The target is a lipid/polyisoprenoid-binding YceI-like domain-containing protein from leotiomyceta.

Target sequence, possibly a single domain: MSGFASLQPALTARLTFKPPVVIGNVNRGGQQFIALINEGGSLKSEPGFSPAVDAEFVFGTDHFWVSPDQSYATIDVKAAMKNADGATISYMYNGIIEINEEFGKILMGSPDAKTVDFGLVFTHTGASPLKGLENARFVGTSRFIMEEGKPQVIEMKISKIVKGQ

Starting nanobody, numbered sequentially along the chain: QVQLVESGGGSVQAGGSLRLSCAASGYIDSIWAMAWFRQAPGKGDERVAVISRYFGLTNYADSVKGRFTISQDNAKNTVYLQMNSLKPEDTALYYCASRIWTDYGWLYVNWGQGTQVTVSS

Predicted complex (target, then binder):
């Protein structure tokens, strides 16, 4: 593979959301929601990635919009995180989710909803005093982890976009 | 603090139709979805249909797909189940439940008392 970028494993994030605030139908079409990110969770470096990150969410929102035909949704997350060494991180991502039958069950709150891979592709730019985060570009894939009797968790596997060979 | 009241049950001949209603009152802002369940003699509970309050997405049990339609009127906080082409095996106690989002995921809470549907040959 010549000339294409490569992916380096970088970070794993885990988070949960409060029930969303409903904006509803908007004049441009579709439905708008704002979900609040719960305090806690995690953002951690993969082995071999620098800088070392071990952070928790302080606050954040997801501006979640569902297309008029409900075939896809867009996400737009902005959050603040606190690293174990006291540094702060501006954690941002956006992406597109295809709304298929399995993801639709999650949106319905169905008891039949199961762990599903979203296959999300998003770019992060984190502002931080930690060198190596702010000017890097990242892409991630996500899954929505569903276990009976436990909080539902979004897990993101985040790769740094690097020069290919 | 959500109360659910079903209505519209009764007796009908096979091939007939009925429309069930489930009216919600109280603190309803937490309701994420509404579901219809049924319990037939000698069978466990079956979830028949679900509608998401905010998205209008629906899901049906295979046994009723194409014959039953779930709908909602959010101005009246009411969910409906239109049952067409009824069969004797649709005979059951039909009841609704609300589903809320919690830190433990989605939970069914606030169950209705139910309304009986009887379908004769």
């Amino acid at each position: 593979m010549s000339g294409f970028a490569s992916l380096q494993p970088a970070l794993t994030a885990r988070l949960t959301f409060k029930p969303p605030v409903v904006i509803g139908n908007v004049n441009r079409g579709g439905q708008q929601f704002i979900a609040l990110i719960n305090e806690g969770g995690s953002l951690k470096s993969e082995p071999g990635f620098s800088p070392a990150v071990d952070a928790e969410f302080v606050f954040g929102t997801d501006h979640f919009w569902v297309s008029p035909d409900q075939s896809y949704a867009t996400i737009d997350v902005k959050a603040a995180m606190k690293n174990a060494d006291g540094a702060t991180i501006s954690y941002m991502y956006n992406g597109i989710i295809e709304i298929n039958e399995e993801f639709g069950k999650i949106l319905m709150g169905s008891p039949d909803a199961k762990t599903v891979d979203f296959g999300l592709v998003f770019t992060h730019t984190g502002a931080s005093p930690l060198k190596g985060l702010e000017n890097a570009r990242f892409v991630g894939t996500s899954r929505f982890i569903m276990e009976e009797g436990k909080p539902q968790v979004i897990e993101m596997k985040i790769s740094k976009i690097v020069k290919g060979q | 603090q959500v109360q659910l009241v079903e209505s519209g049950g009764g007796s009908v001949q096979a091939g007939g139709s009925l429309r069930l209603s489930c009216a919600a009152s109280g603190y309803i802002d937490s309701i994420w979805a509404m579901a219809w369940f049924r319990q037939a003699p000698g069978k466990g509970d079956e979830r028949v249909a679900v509608i998401s309050r905010y998205f209008g997405l629906t899901n049906y049990a295979d046994s009723v797909k194409g014959r039953f339609t779930i709908s909602q009127d959010n101005a009246k906080n009411t969910v409906y189940l239109q049952m067409n082409s009824l069969k004797p095996e649709d005979t059951a106690l039909y009841y609704c439940a609300s589903r809320i989002w919690t830190d433990y995921g989605w939970l069914y809470v606030n169950w209705g008392q139910g309304t009986q549907v009887t379908v004769s040959s």

All structures and binding effects here are computed rather than measured, and may be mistaken.

## Variant 1

When aspartate 103 to proline and glycine 105 to asparagine are introduced into the starting design, predicted binding is greatly weakened. Both CDR3 residues originally just graze the target, Asp103 near its Asn38 and Pro151, and Gly105 along its Lys150 to Gln152. The variant has no reliable pose. Proline restricts the backbone and losing glycine removes flexibility, so the loop's shape may suffer. The starting design remains the running best.

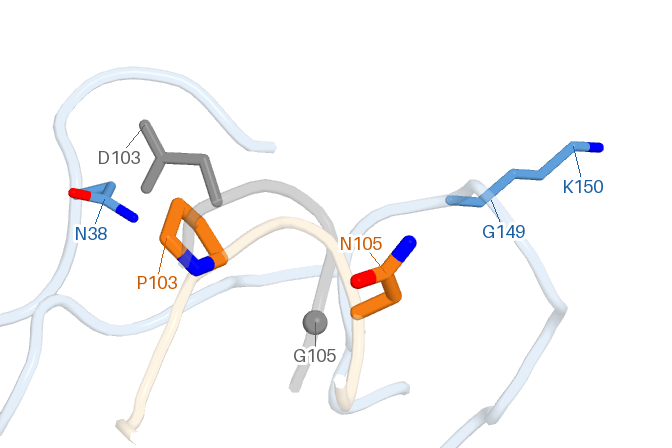
Aspartate 103 to proline and glycine 105 to asparagine near target Asn38, Gly149 and Lys150, with old side chains gray, new ones orange and target residues blue. Here and below, any dashes link polar atoms that lie close in one sampled model; the text goes by what most predictions agree on, which may be fewer bonds.

## Variant 2

Introduce tyrosine 104 to phenylalanine and tyrosine 108 to leucine, and the prediction is a decline in binding. In CDR3, Tyr104 skims the target's Gly149 to Pro151 loop, and Tyr108 lightly meets its Pro111. The variant cannot be placed with confidence, and these faint contacts do not explain the decline. Neither edit is kept.

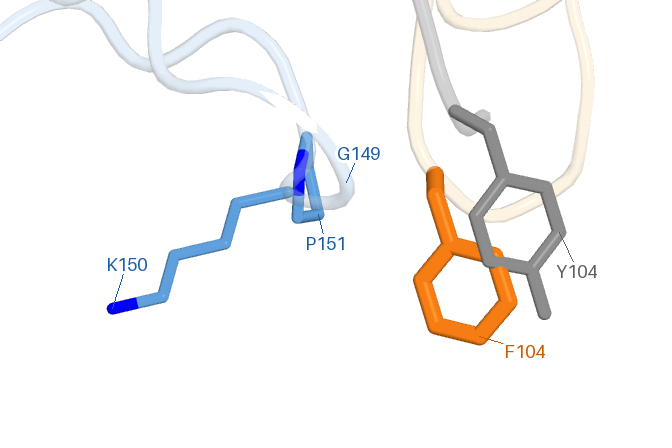
Tyrosine 104 to phenylalanine beside target Gly149, Lys150 and Pro151.

## Variant 3

Our model estimates that tryptophan 101 to phenylalanine with aspartate 103 to glutamate boosts binding. The smaller ring still lies against the target's Phe17, Lys18 and Pro19, exchanging Pro20 for Gln152. The longer Glu103 just reaches target Lys18, a plausible partner for an acid. Elsewhere, binder Val50 meets target Met108, and binder Arg99 gains a salt bridge to target Glu148. CDR3 may sit better as a whole, though the credit cannot be divided. This variant becomes the running best.

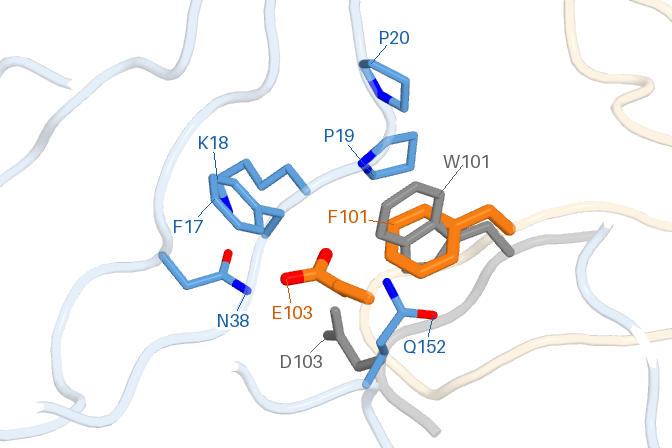
Tryptophan 101 to phenylalanine and aspartate 103 to glutamate with target Phe17 to Pro20, Asn38 and Gln152.

## Variant 4

With tyrosine 54 to tryptophan and tyrosine 108 to isoleucine, predicted binding is far worse than in the running best. Tyr54, in CDR2, rests on the target's strand residues Val22 and Phe33 and makes a backbone hydrogen bond to its Gln31. Tyr108 now sits against target Pro111. No dependable pose emerges after the edits. Tryptophan may be too bulky, or isoleucine a poor substitute for a flat ring against proline. Both are dropped.

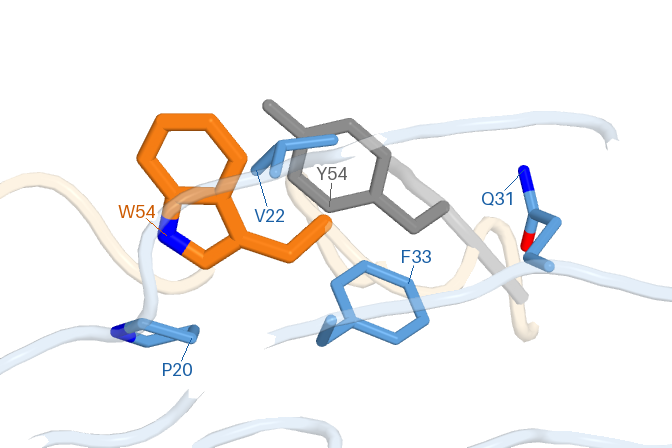
Tyrosine 54 to tryptophan near target Pro20, Val22, Gln31 and Phe33.

## Variant 5

Changing tyrosine 54 to asparagine and phenylalanine 101 to methionine in the binder is predicted to weaken binding. Asn54 keeps the tyrosine's target partners, including the backbone hydrogen bond to Gln31. Met101 holds only target Pro19, giving up Phe17, Lys18 and Gln152. The contacts therefore point to position 101, where a ring may cover the loop better than a flexible chain, although the edits are not separated. The running best stands.

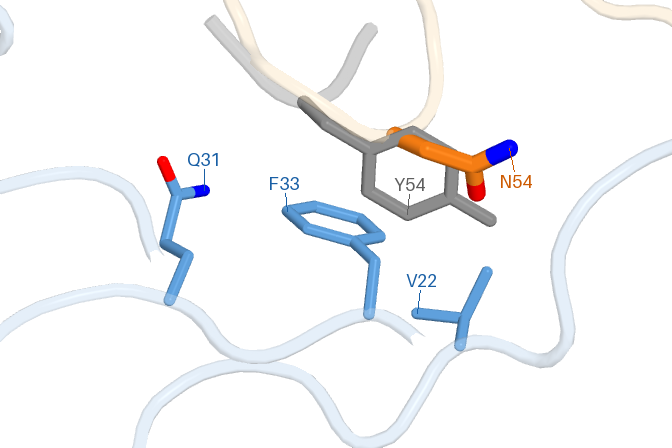
Tyrosine 54 to asparagine against target Val22, Gln31 and Phe33.

## Variant 6

When leucine 57 to phenylalanine and glycine 105 to alanine enter the running best, predicted binding is severely weakened. Leu57, in CDR2, fits against Gly104 and Leu107 of a target helix, while binder Gly105 brushes target Lys150 and Pro151. The variant's placement is uncertain. A ring could crowd the helix, or CDR3 may need its glycine, which variant 1 also removes. The edits are discarded.

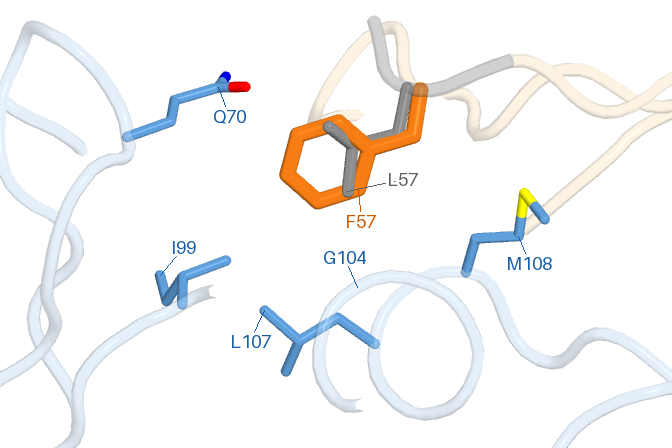
Leucine 57 to phenylalanine among target Gln70, Ile99, Gly104, Leu107 and Met108.

## Variant 7

Introduce serine 52 to histidine and asparagine 59 to valine, and expected binding declines. Both CDR2 positions touch target Met108 before and after, and His52 adds packing and a hydrogen bond to the backbone of target Leu107. Binder Trp32 and Trp106 also gain contacts, while binder Leu57 loses target Gly104. The added contacts do not explain the result, though greater bulk might shift CDR2 on the helix. Neither edit is retained.

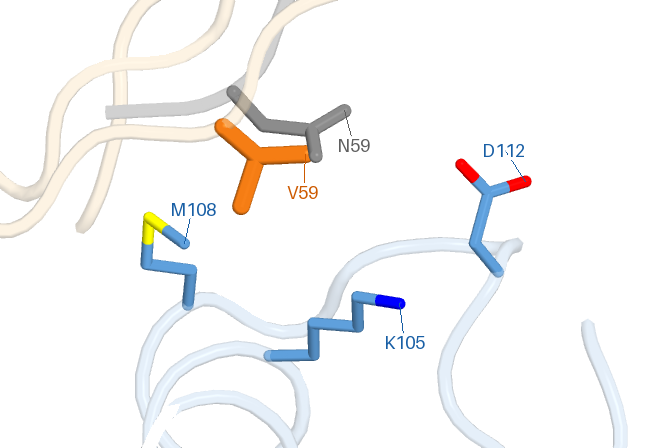
Asparagine 59 to valine near target Lys105, Met108 and Asp112.

## Variant 8

Our model estimates that leucine 57 to serine with phenylalanine 101 to asparagine sharply diminishes binding. Small polar groups replace the leucine on the target's helix and the ring on its Phe17 to Pro19 stretch, and no trustworthy pose remains. Lost hydrophobic packing at either site is a likely cause. The running best is unchanged.

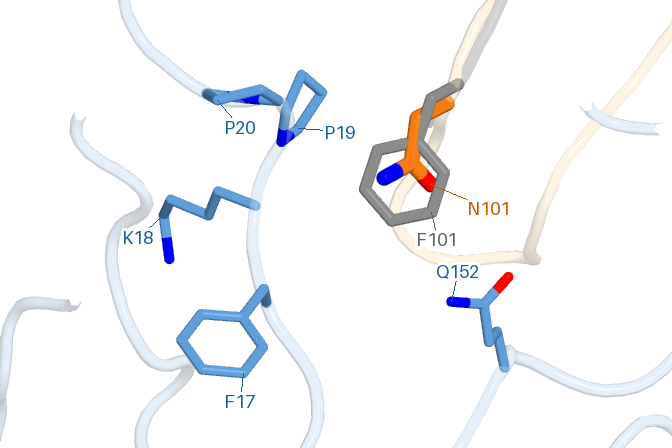
Phenylalanine 101 to asparagine beside target Phe17 to Pro20 and Gln152.

## Variant 9

With tyrosine 54 to methionine and tyrosine 104 to isoleucine, predicted binding is better than in the running best. Met54 gives up the backbone hydrogen bond but spreads across target Val22, Gly24, Gln31 and Phe33, suggesting that a flexible nonpolar chain suits these strands. Ile104 only skims the target, as the tyrosine does. Binder Phe101 gains target Pro20 and binder Glu103 settles against target Lys18, while binder Leu57 loses target Gly104. Either edit could contribute, and both join the running best.

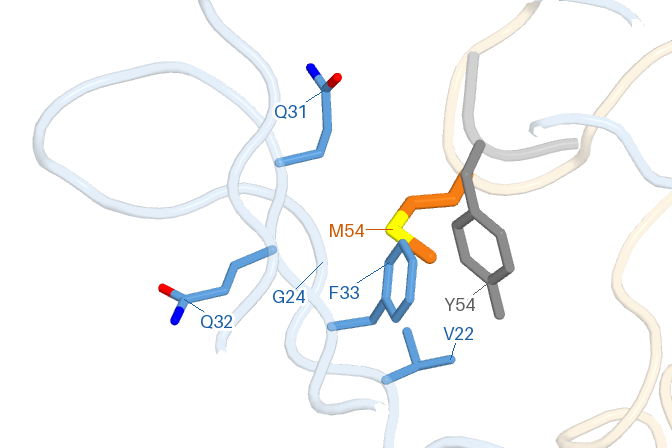
Tyrosine 54 to methionine against target Val22, Gly24, Gln31, Gln32 and Phe33.

## Variant 10

Changing phenylalanine 55 to glutamine and tryptophan 106 to histidine in the binder is predicted to weaken binding greatly. Phe55, in CDR2, nestles among target Gln31, Phe33, Val66 and Leu107, with a backbone hydrogen bond to Gln70. Trp106, in CDR3, covers target Gly109 and hydrogen bonds to Gln152. The variant docks differently, with Gln55 bonding to the backbone of target Ile99 and His106 making no lasting contact. One or both lost rings probably anchor the original pose. The edits are rejected.

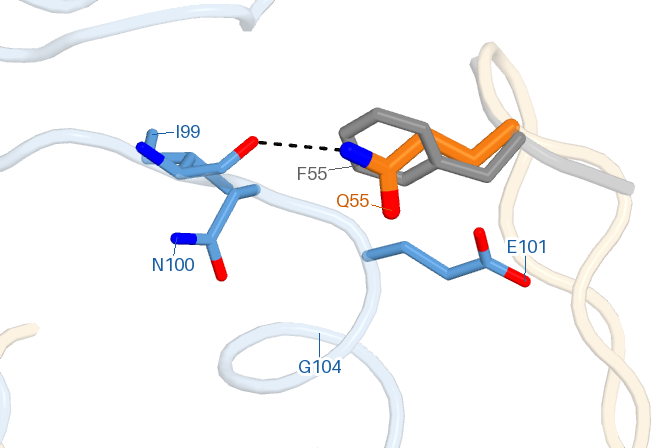
Phenylalanine 55 to glutamine near target Ile99, Asn100, Glu101 and Gly104, with the old binder laid onto the new pose.

## Variant 11

When leucine 57 to isoleucine and tyrosine 108 to glutamine are introduced, predicted binding is much weakened. The original residues rest on target Leu107 and Pro111, respectively, and the variant has no credible pose. Isoleucine preserves size and hydrophobicity but branches nearer the backbone, so shape may matter at position 57. Losing the tyrosine ring could equally be responsible. Neither edit is kept.

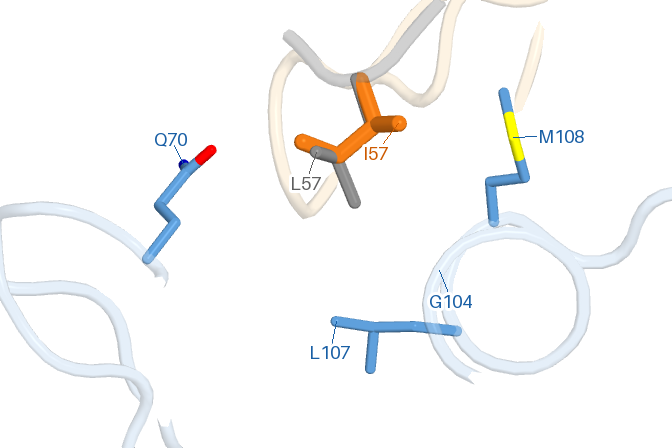
Leucine 57 to isoleucine near target Gln70, Gly104, Leu107 and Met108, with the variant laid onto the earlier design's pose.

## Variant 12

Introduce alanine 33 to valine and tyrosine 108 to methionine, and predicted binding drops steeply. Ala33, in CDR1, lies at the edge of target Met108, where valine may lack room. Methionine again removes the ring that meets target Pro111. The modelled pose is too uncertain to tell these explanations apart, and the running best stays.

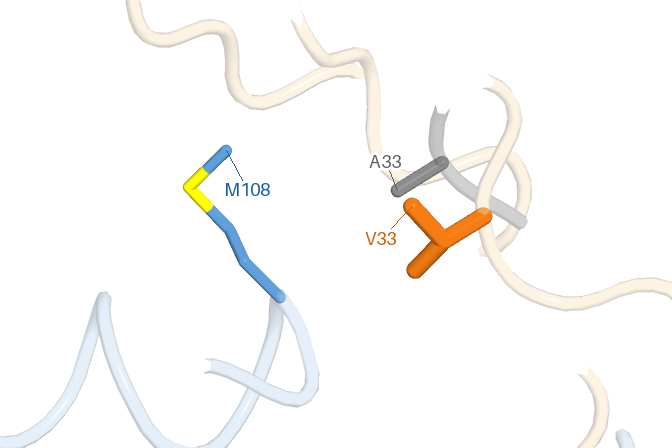
Alanine 33 to valine beside target Met108.

## Variant 13

Our model estimates that phenylalanine 55 to tyrosine with isoleucine 104 to asparagine greatly diminishes binding. No convincing pose is found. Tyrosine brings a hydroxyl toward the largely nonpolar patch of target Phe33, Val66 and Leu107, where burial could be costly. Binder position 104 has only glancing contact beforehand, though it might influence CDR3's shape. Both edits are set aside.

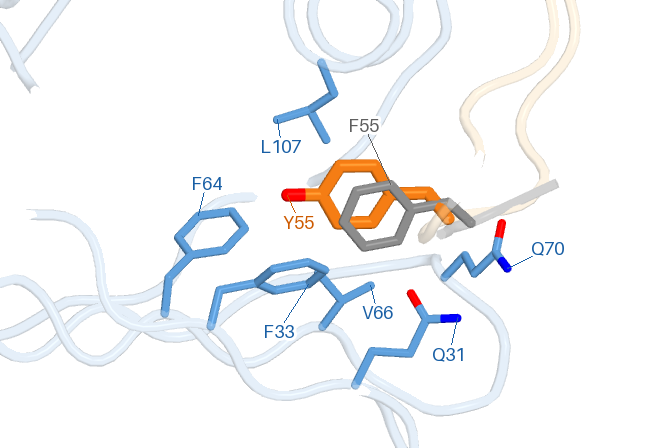
Phenylalanine 55 to tyrosine among target Gln31, Phe33, Phe64, Val66, Gln70 and Leu107.

## Variant 14

With leucine 57 to valine and arginine 99 to leucine, predicted binding is far worse than in the running best. Arg99, in CDR3, hydrogen bonds to the backbone of target Gly109, lies against Pro111 and pairs with Glu148. Leucine can supply neither polar interaction, and the shorter Val57 may fall short of target Leu107. These remain inferences, as the variant is not reliably placed. It is not carried forward.

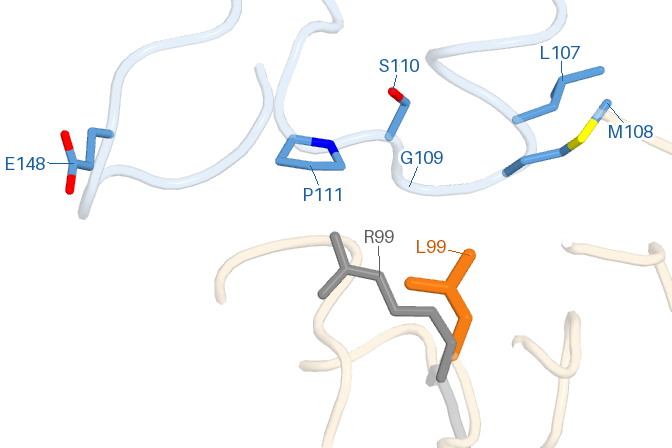
Arginine 99 to leucine near target Leu107 to Pro111 and Glu148.

## Variant 15

Changing methionine 54 to tyrosine and phenylalanine 101 to tryptophan in the binder is predicted to weaken binding substantially. Both edits restore starting residues. Tyr54 recovers its backbone hydrogen bond but loses packing on target Gly24 and Gln31. Trp101 loses target Phe17 and Gln152, and binder Glu103 no longer packs against target Lys18. Since Glu103 and Ile104 are still present, the result supports Met54 and Phe101 as a pair, and they stay.

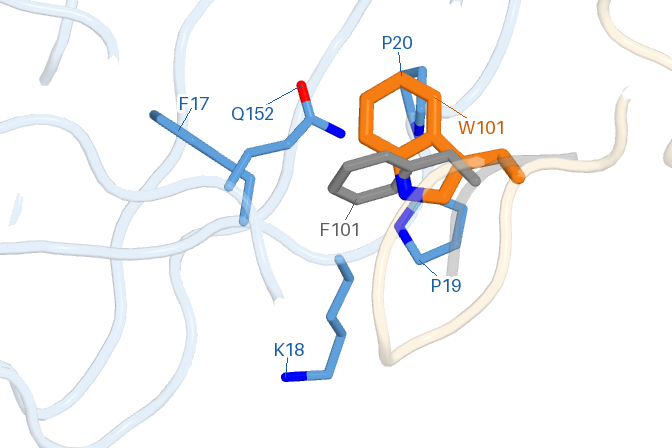
Phenylalanine 101 to tryptophan against target Phe17 to Pro20 and Gln152.

## Variant 16

When arginine 99 to valine and tyrosine 108 to asparagine are introduced, predicted binding is markedly weakened. Val99 touches target Gly109 without the arginine's hydrogen bond or salt bridge, and Asn108 leaves target Pro111. Binder Phe37 and Leu57 pick up contacts, but binder Arg47, Met54 and Phe101 lose target Pro111, Gly24 and Phe17, respectively. The disturbance thus appears to spread across the interface. Both edits are dropped.

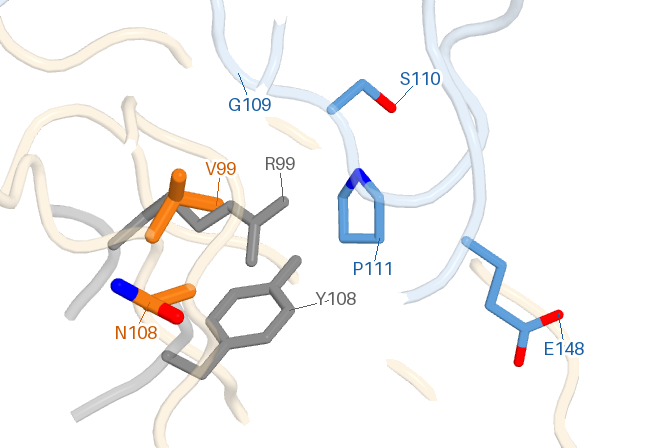
Arginine 99 to valine and tyrosine 108 to asparagine near target Gly109, Ser110, Pro111 and Glu148.

## Variant 17

Introduce phenylalanine 55 to methionine and glutamate 103 to lysine, and the prediction is a large decline in binding. Met55 keeps target Phe33 and Leu107 and reaches Pro20 and Phe64, but loses Gln31, Val66 and the hydrogen bond to Gln70. Lys103 has no stable partner, perhaps repelled by target Lys18. Binder Met54 and Trp32 also shed contacts. The running best is retained.

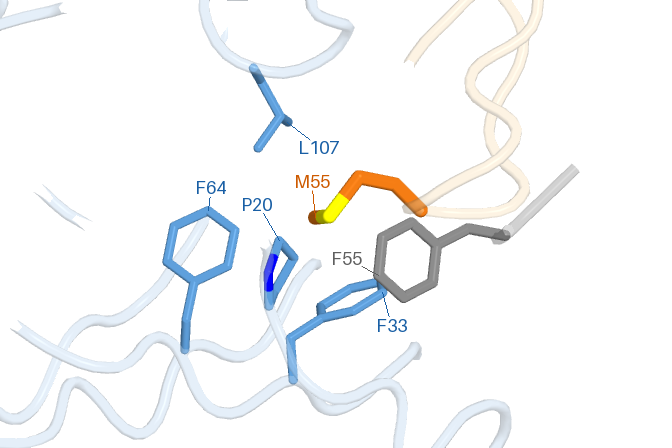
Phenylalanine 55 to methionine near target Pro20, Phe33, Phe64 and Leu107, with the old binder laid onto the new pose.

## Variant 18

Our model estimates that valine 50 to alanine with asparagine 59 to serine boosts binding. Both CDR2 side chains shrink beside target Met108, which Ala50 now only brushes and Ser59 still packs against. Binder Leu57 regains target Gly104. Less bulk may let CDR2 settle against the helix, consistent with variant 7, although neither edit is tested alone. Both are carried forward.

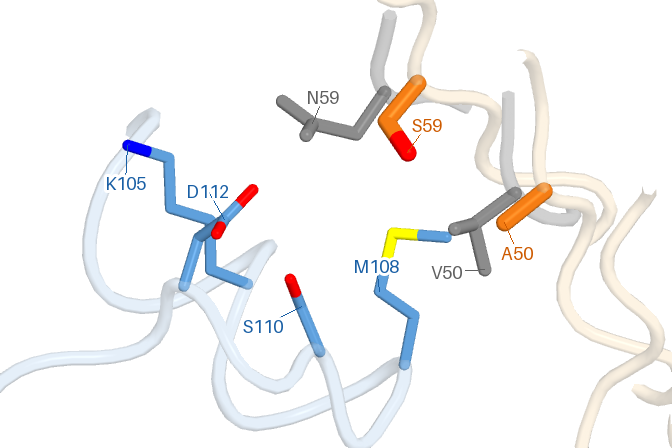
Asparagine 59 to serine and valine 50 to alanine near target Lys105, Met108, Ser110 and Asp112.

## Best design and target preferences

Variant 18 is the best overall, with a confidently modelled interface and predicted binding far better than at the start. It carries Ala50, Met54, Ser59, Phe101, Glu103 and Ile104.

Final sequence: QVQLVESGGGSVQAGGSLRLSCAASGYIDSIWAMAWFRQAPGKGDERVAAISRMFGLTSYADSVKGRFTISQDNAKNTVYLQMNSLKPEDTALYYCASRIFTEIGWLYVNWGQGTQVTVSS

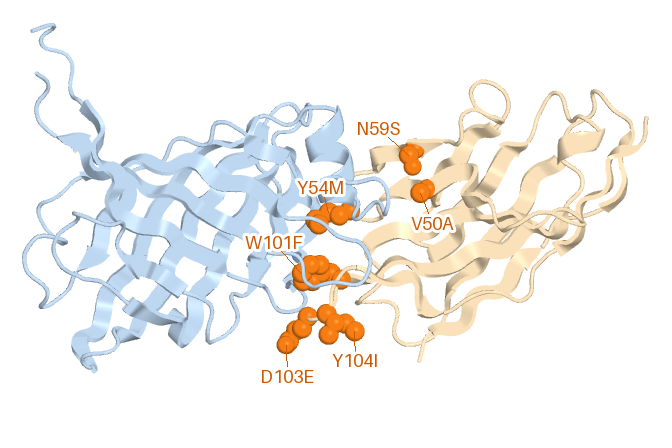
The final complex, with the target pale blue, the binder pale orange and side chains that differ from the start as orange spheres.

Because every variant combines two edits, preferences at single positions are inferred. The predictions favor nonpolar packing on the target's strands and helix: flexible Met54 over target Val22 and Phe33, Phe55 among target Phe33, Val66 and Leu107, and Leu57 on target Gly104 and Leu107. Small residues at binder positions 50, 52 and 59 appear to suit target Met108. Binder Trp32, never edited, spans the strands and helix and hydrogen bonds to the backbone of target Leu107.

In CDR3, the predictions favor Phe101 along target Phe17 to Pro20, Trp106 at target Gly109 and Gln152, and Tyr108 on target Pro111. Charges are complementary, with binder Arg99 paired to target Glu148, the unedited framework Arg47 to target Asp112, and binder Glu103 beside target Lys18. The role of binder Ile104 remains unclear.

The changes to avoid, on these predictions, are added bulk around target Met108, loss of the ring at binder position 101, and proline or lysine at 103. Every variant that replaces binder Phe55, Leu57, Arg99, Gly105, Trp106 or Tyr108 is predicted to bind less well, even when the substitute is chemically similar.